Side-chain replacements in a minibinder designed against peptide deformylase

Target, peptide deformylase: MDKFVLLPPSDPRVLSSIAPFDINEFKKIEKIELKEFVDNMFDTTKLYGGIGLSANQVGKPYRMFIMGHPEIHNNKRWTCINPRIVEASKQTTRLKEGCLTFPFLFLDIERPSAVKVKYFDEELKEQEEDMIGIVARCFQHELDHMNGIIFTEKVSKFKLNYAMKKRDKEIRKVQKRWKKYAKN

Starting binder: MLYLFKPVDADEFIERAEEIIKRIKDKKKRKELKKKFEELKKNVNKIDKKDLEYFLMYIIQFQ

The two are predicted to dock like this:
Amino acid sequence: MDKFVLLPPSDPRVLSSIAPFDINEFKKIEKIELKEFVDNMFDTTKLYGGIGLSANQVGKPYRMFIMGHPEIHNNKRWTCINPRIVEASKQTTRLKEGCLTFPFLFLDIERPSAVKVKYFDEELKEQEEDMIGIVARCFQHELDHMNGIIFTEKVSKFKLNYAMKKRDKEIRKVQKRWKKYAKN
Amino acid sequence: MLYLFKPVDADEFIERAEEIIKRIKDKKKRKELKKKFEELKKNVNKIDKKDLEYFLMYIIQFQ
Repeated sequence: MDKFVLLPPSDPRVLSSIAPFDINEFKKIEKIELKEFVDNMFDTTKLYGGIGLSANQVGKPYRMFIMGHPEIHNNKRWTCINPRIVEASKQTTRLKEGCLTFPFLFLDIERPSAVKVKYFDEELKEQEEDMIGIVARCFQHELDHMNGIIFTEKVSKFKLNYAMKKRDKEIRKVQKRWKKYAKN
Repeated sequence: MLYLFKPVDADEFIERAEEIIKRIKDKKKRKELKKKFEELKKNVNKIDKKDLEYFLMYIIQFQ
């Protein structure tokens, strides 16, 4: 099974706004069907341990992302093509977000608690859905990628620098533990 | 890709680590990480599941 490779956070394809998805252009470029492409995105998410993945994060210039983790989403999964938020709650929630493009980096991000969204599924049928909780959070996180926005832009430089120092410290602590395990 | 930290068991760790390391393009880094992985694998059942997940998270950086 072919899995995609995550791009580094500095790659222009991660940082660019993505044009609307067009199935006819997809068919000209890709040698596999949309269903198989979507399955490859889910396999990639499983390999790296994510709960959502945007196509541009793997170098594919498509306005689409997927969401789904068997345990977190009770085996439900979403394919969101040409996604958009049509309404967002005034109430917000602050949750800790991580992104596999930025390993070991976790930031407290404030976002609307609930959203009403529209998207096309993997059969290209339009869906309208009210989302709350982790599903709403994931949708908003992945939608930002479609617009070239990464989660580090949602906090102050002071908070980002603090989180980066915490990340470096945690990496050093873990490396010491790995060395101890290797010695038996 | 939205990510939630989740401890991983030994079998999943081995499967994912082998696949991720194999895909690293930098030959020197791939060899270095493979050696570290093999050392951890010898004692995998004695390693805290959180530290197995941390290793997976660490090696992803070198894709």

All structures and binding effects described here are computed, and none is measured.

Round 1. The binder receives Leu2 to Ile and Ile60 to Val. Leu2 sits among target Ile51, Glu97, Arg137, Cys138 and His141, while Ile60, in the third helix, touches target Tyr48 and Leu100. According to the prediction, the pair leaves the binder about as good at holding the target, and the starting design remains the parent, the best design so far. Ile2 keeps most of the pocket and Val60 still reaches Tyr48, which may explain the tolerance.

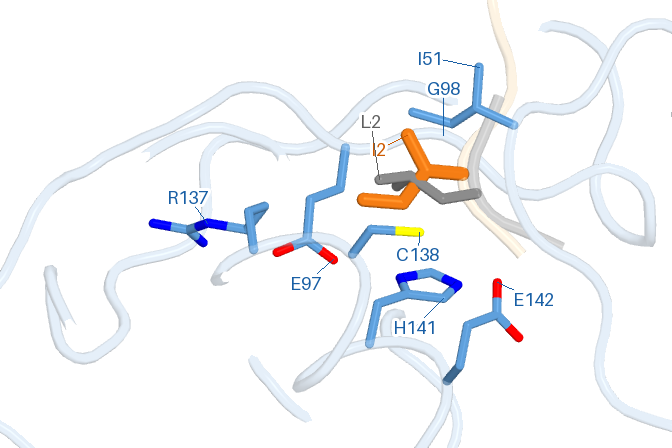
Leu2 to Ile near target Ile51, Cys138 and His141, with the old side chain gray, the new one orange and target residues blue. In every panel, a dashed line is a polar contact in that particular model; the text counts only contacts that most of the models share.

Round 2. The replacements are Leu2 to Lys, in that pocket, and Leu40 to Phe, where the second helix meets target Trp178. With both, the modelled binder holds the target about as firmly, and the parent stays. Lys2 moves to target Gly98, Leu100 and Phe106, Met1 shifts toward the vacated site, and Phe40 adds target Tyr181. The N-terminal loop apparently accommodates the charge by sliding.

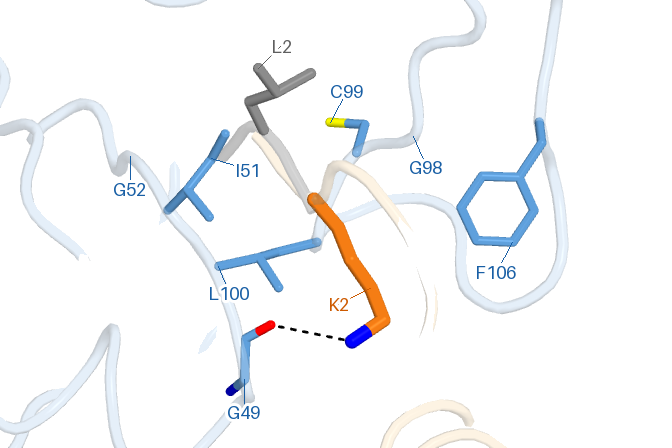
Leu2 to Lys, with target Gly98, Leu100 and Phe106.

Round 3. Phe55 to Arg and Met57 to Trp alter third-helix residues that touch target Trp178 and the target Phe104/Phe106 pair, respectively. The variant is predicted to bind far less strongly and is discarded. Both new side chains keep those partners, but binder Asp51 loses target Tyr181. Charge at 55 or bulk at 57 may disturb the helix's seating on these aromatic surfaces.

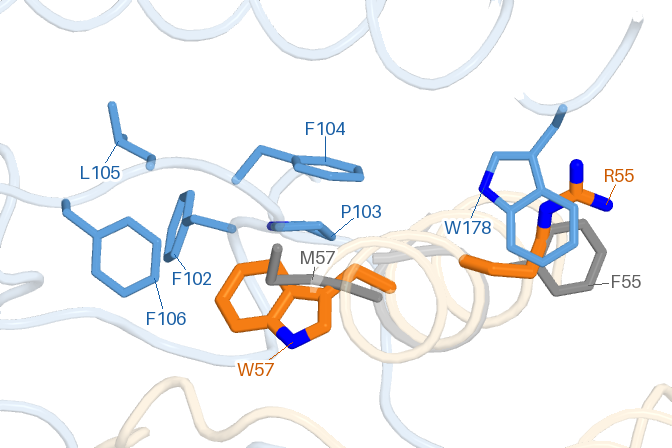
Met57 to Trp and Phe55 to Arg, with target Phe104, Phe106 and Trp178.

Round 4. Tyr54 to Asp accompanies Met57 to Gln. Tyr54 lies against target Phe104 and Val174 and hydrogen-bonds to target Glu170; Met57 spans target Phe104 and Phe106. Together they are a roughly neutral change for computed binding and are not kept. Asp54 loses the Glu170 bond, while Gln57 trades Phe106 for a bond to the Phe104 backbone. Glutamine, close to methionine in size, may fit similarly.

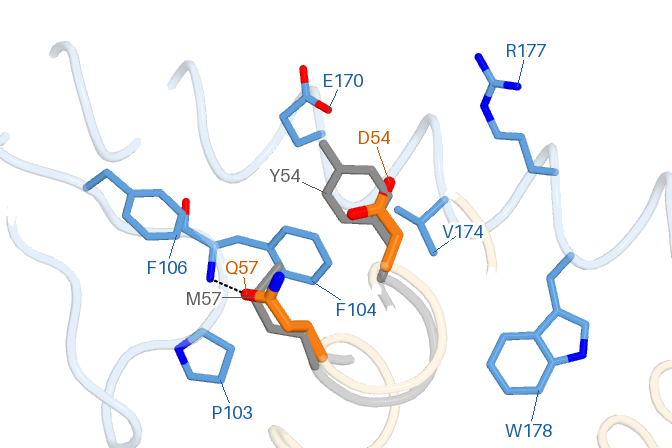
Tyr54 to Asp and Met57 to Gln, with target Phe104, Glu170 and Val174.

Round 5. Leu2 to Arg comes with Leu4 to Glu. Leu2 fills the pocket by target His141, and Leu4 touches target Ile51, Ile72 and Ile134. According to the prediction, the binder becomes better at holding the target, and this variant is the new parent. Met1 takes over the pocket, Arg2 lies along target Gly98, Leu100 and Phe106, and Glu4 forms a salt bridge with target Lys96. Lys2 gave a similar shift without a gain, so sliding alone seems insufficient, and neither replacement can be credited separately.

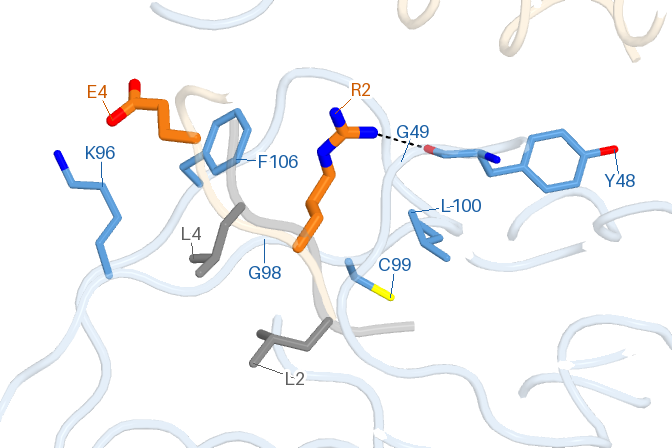
Leu2 to Arg and Leu4 to Glu, with target Lys96, Gly98, Leu100 and Phe106.

Round 6. The binder takes Phe37 to Tyr and Asp51 to Tyr. Phe37 only grazes target Trp178, whereas Asp51 forms a salt bridge with target Arg177 and a hydrogen bond with target Tyr181. With these, the modelled grip is about as firm, so the parent stands. Tyr37 makes no lasting contact. Tyr51 spreads over target Val174, Arg177, Trp178 and Tyr181, perhaps offsetting the lost charge pair.

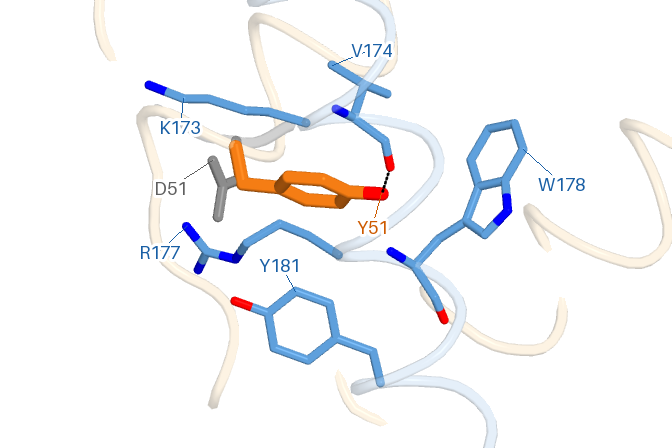
Asp51 to Tyr, with target Val174, Arg177, Trp178 and Tyr181.

Round 7. Met1 to Gln changes the pocket's occupant, and Arg16 to Tyr changes a first-helix residue that hydrogen-bonds to the backbone of target Lys46 and Leu47. The variant is predicted to bind less strongly and is dropped. Gln1 keeps the backbone bonds but loses target Glu97 and Arg137, and Tyr16 merely touches Leu47. A more polar pocket residue, the missing arginine bonds, or both could be responsible.

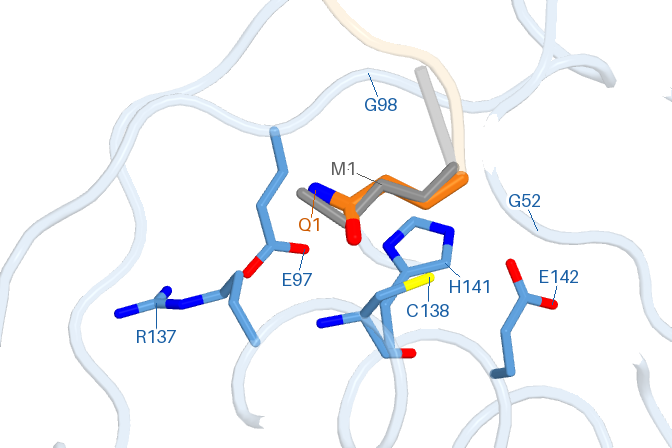
Met1 to Gln, with target Glu97, Arg137, Cys138 and His141.

Round 8. Ile20 to Ala is paired with Phe55 to Met. Ile20 rests against target Leu47 and Tyr48, and Phe55 now against target Val174, Arg177, Trp178 and Tyr181. The pair is close to neutral for predicted binding and is not carried forward. Ala20 scarcely reaches Leu47, while Met55 keeps all its partners except Val174. Both effects could be small, or they could cancel.

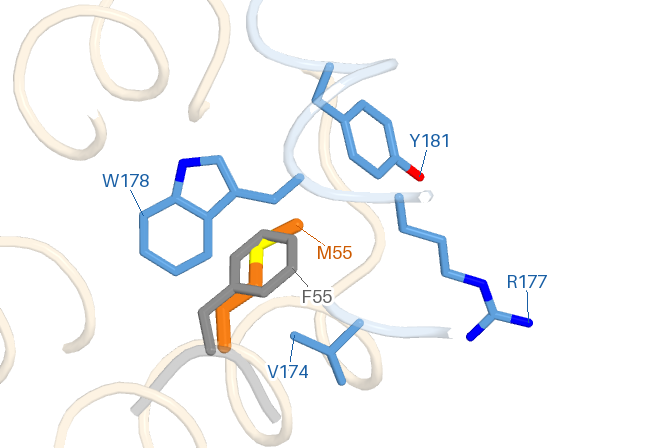
Phe55 to Met, with target Val174, Arg177, Trp178 and Tyr181.

Round 9. Phe55 to Met, at the same site, now accompanies Lys6 to Leu, where the lysine touches and hydrogen-bonds to target His69. According to the prediction, the binder holds the target better, and both replacements enter the parent. Leu6 contacts His69 and target Ile72, and Met55 sits as in round 8. The added nonpolar contact is a plausible cause, although Met55 may contribute.

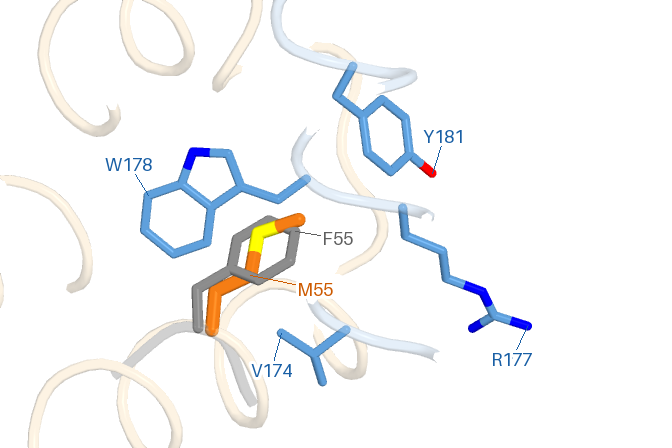
Phe55 to Met beside target Arg177, Trp178 and Tyr181.

Round 10. Leu6 to Lys is combined with Leu40 to Phe. Leu6 touches target His69 and Ile72, and Leu40 touches target Trp178 and Tyr181. With these, the binder is expected to hold less firmly, and the parent stays. Phe40 keeps its partners, but Lys6 loses Ile72 and binder Glu4 loses its salt bridge. Since Phe40 was tolerated in round 2, suspicion falls mainly on losing Leu6.

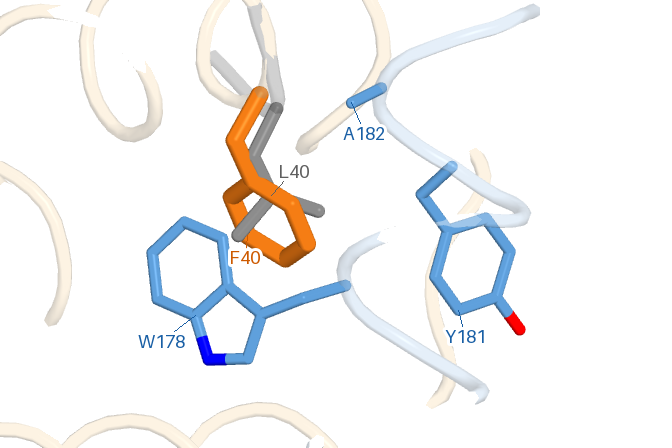
Leu40 to Phe, with target Trp178, Tyr181 and Ala182.

Round 11. The replacements are Arg16 to Gln and Met57 to Gly. Arg16 bonds to the backbone of target Lys46 and Leu47, and Met57 covers target Pro103, Phe104 and Phe106. The variant is predicted to bind much less strongly and is set aside. Gln16 lacks those bonds, as Tyr16 did, and Gly57 retains only glancing contact. Glycine also tends to destabilize helices, so either replacement could be costly.

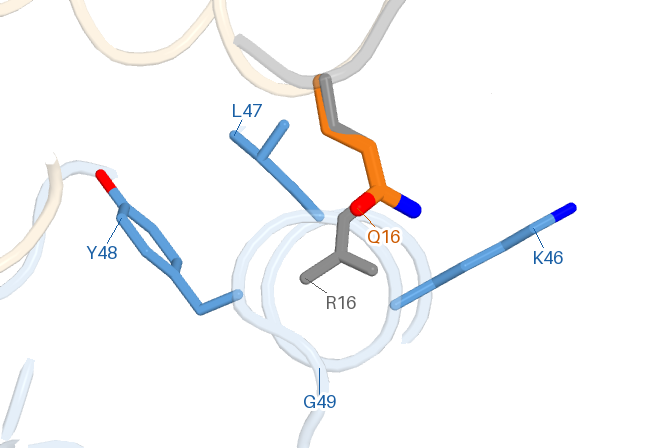
Arg16 to Gln, with target Lys46, Leu47 and Tyr48.

Round 12. Ile47 to Trp alters a binder loop residue touching target Tyr181, and Ile60 to Ser alters one touching target Tyr48. Together they are a setback for computed binding and are not kept. Both contacts persist, leaving the cause unclear. Serine may cover the ring less well than isoleucine or valine, or tryptophan may crowd the loop.

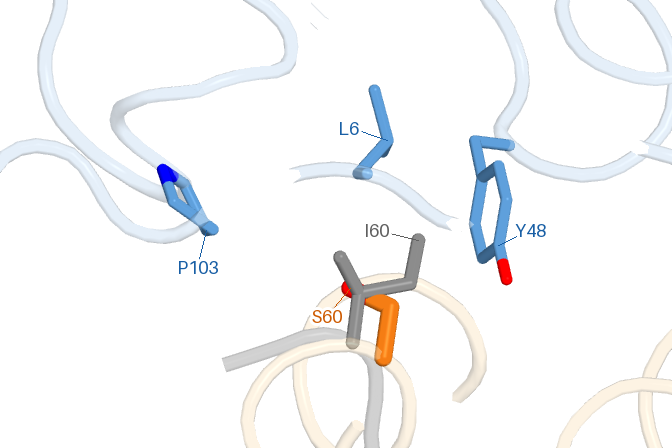
Ile60 to Ser, with target Leu6, Tyr48 and Pro103.

Round 13. Glu4 to Gln comes with Ile59 to Val. Glu4 pairs with target Lys96 and touches target Phe106, while Ile59 meets target Trp178. According to the prediction, the binder is about as good at holding the target, and the parent is unchanged. Val59 keeps Trp178, and Gln4 touches Lys96 without a salt bridge, suggesting that the bridge contributes little.

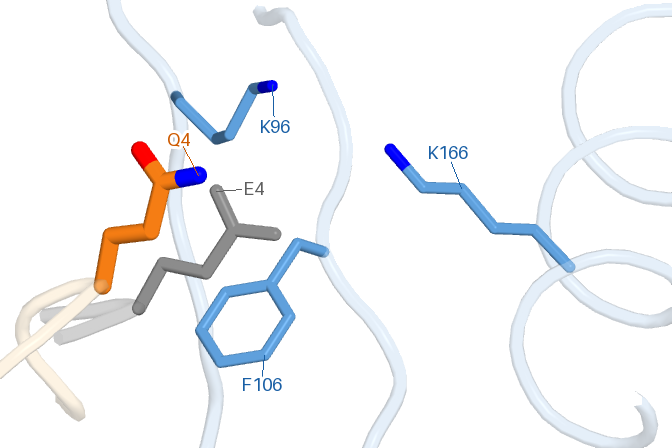
Glu4 to Gln, with target Lys96, Phe106 and Lys166.

Round 14. Glu4 to Lys reverses the charge facing target Lys96, and Phe37 to Val shrinks a residue at the fringe of target Trp178. With both, the modelled hold is about as firm, and the parent is retained. Val37 contacts Trp178, while Lys4 has no persistent partner. This again implies that the salt bridge is dispensable.

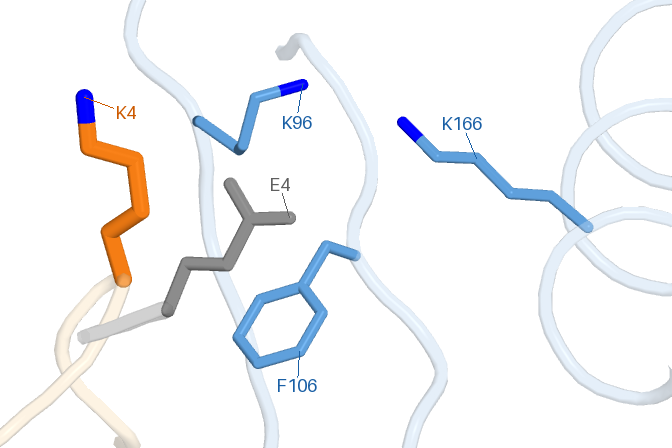
Glu4 to Lys, with target Lys96, Phe106 and Lys166.

Round 15. The binder receives Lys46 to Met and Tyr58 to Arg. Lys46 brushes target Tyr181, whereas Tyr58 nestles among target Phe104, Ile171, Val174, Gln175 and Trp178 and hydrogen-bonds to Gln175. The variant is expected to bind less strongly and is discarded. Met46 remains marginal, while Arg58 loses Ile171 and the hydrogen bond. Placing a charge in this largely nonpolar site is the likelier cause.

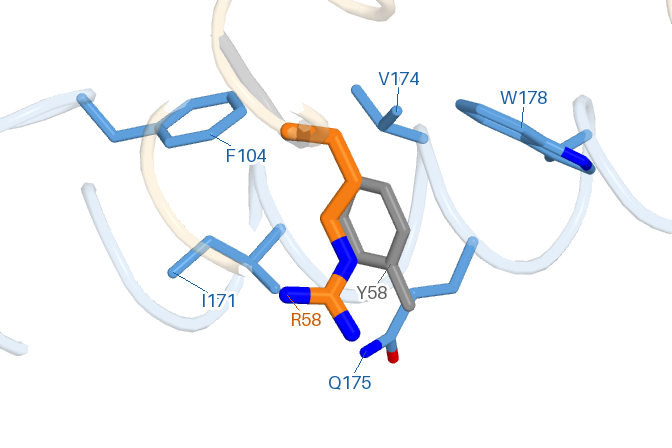
Tyr58 to Arg, with target Phe104, Ile171, Gln175 and Trp178.

The best design is the round 9 variant, carrying Leu2 to Arg, Leu4 to Glu, Lys6 to Leu and Phe55 to Met. It is predicted to bind far better than the starting design, and its interface is modelled with confidence.

Final binder: MRYEFLPVDADEFIERAEEIIKRIKDKKKRKELKKKFEELKKNVNKIDKKDLEYMLMYIIQFQ

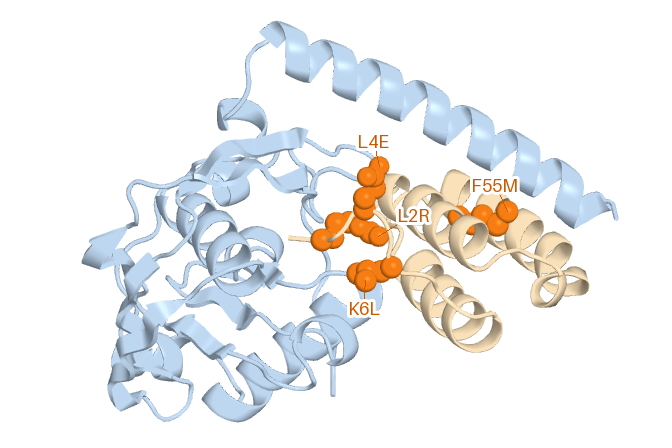
The whole final complex, with the target pale blue, the binder pale orange and side chains that differ from the start as orange spheres.

The predictions favor an N-terminal loop that hydrogen-bonds to the backbone of target Ile51, Gly52 and Gly98 and puts a nonpolar side chain, here Met1, into the pocket by target Cys138 and His141. Binder Arg2 lies over target Leu100 and Phe106, and Leu6 suits target His69 and Ile72, while position 4 tolerates either charge. Binder Arg16 supplies bonds to the backbone of target Lys46 and Leu47.

In the third helix, they favor methionine or phenylalanine at 55 against target Trp178, a medium-sized flexible side chain at 57 against target Phe104, tyrosine at 58, and isoleucine or valine at 60 against target Tyr48. Because replacements came in pairs, individual blame is uncertain. The computed losses nevertheless argue against glutamine at 1, lysine at 6, removing Arg16, arginine at 55 or 58, glycine or tryptophan at 57, and serine at 60 together with tryptophan at 47.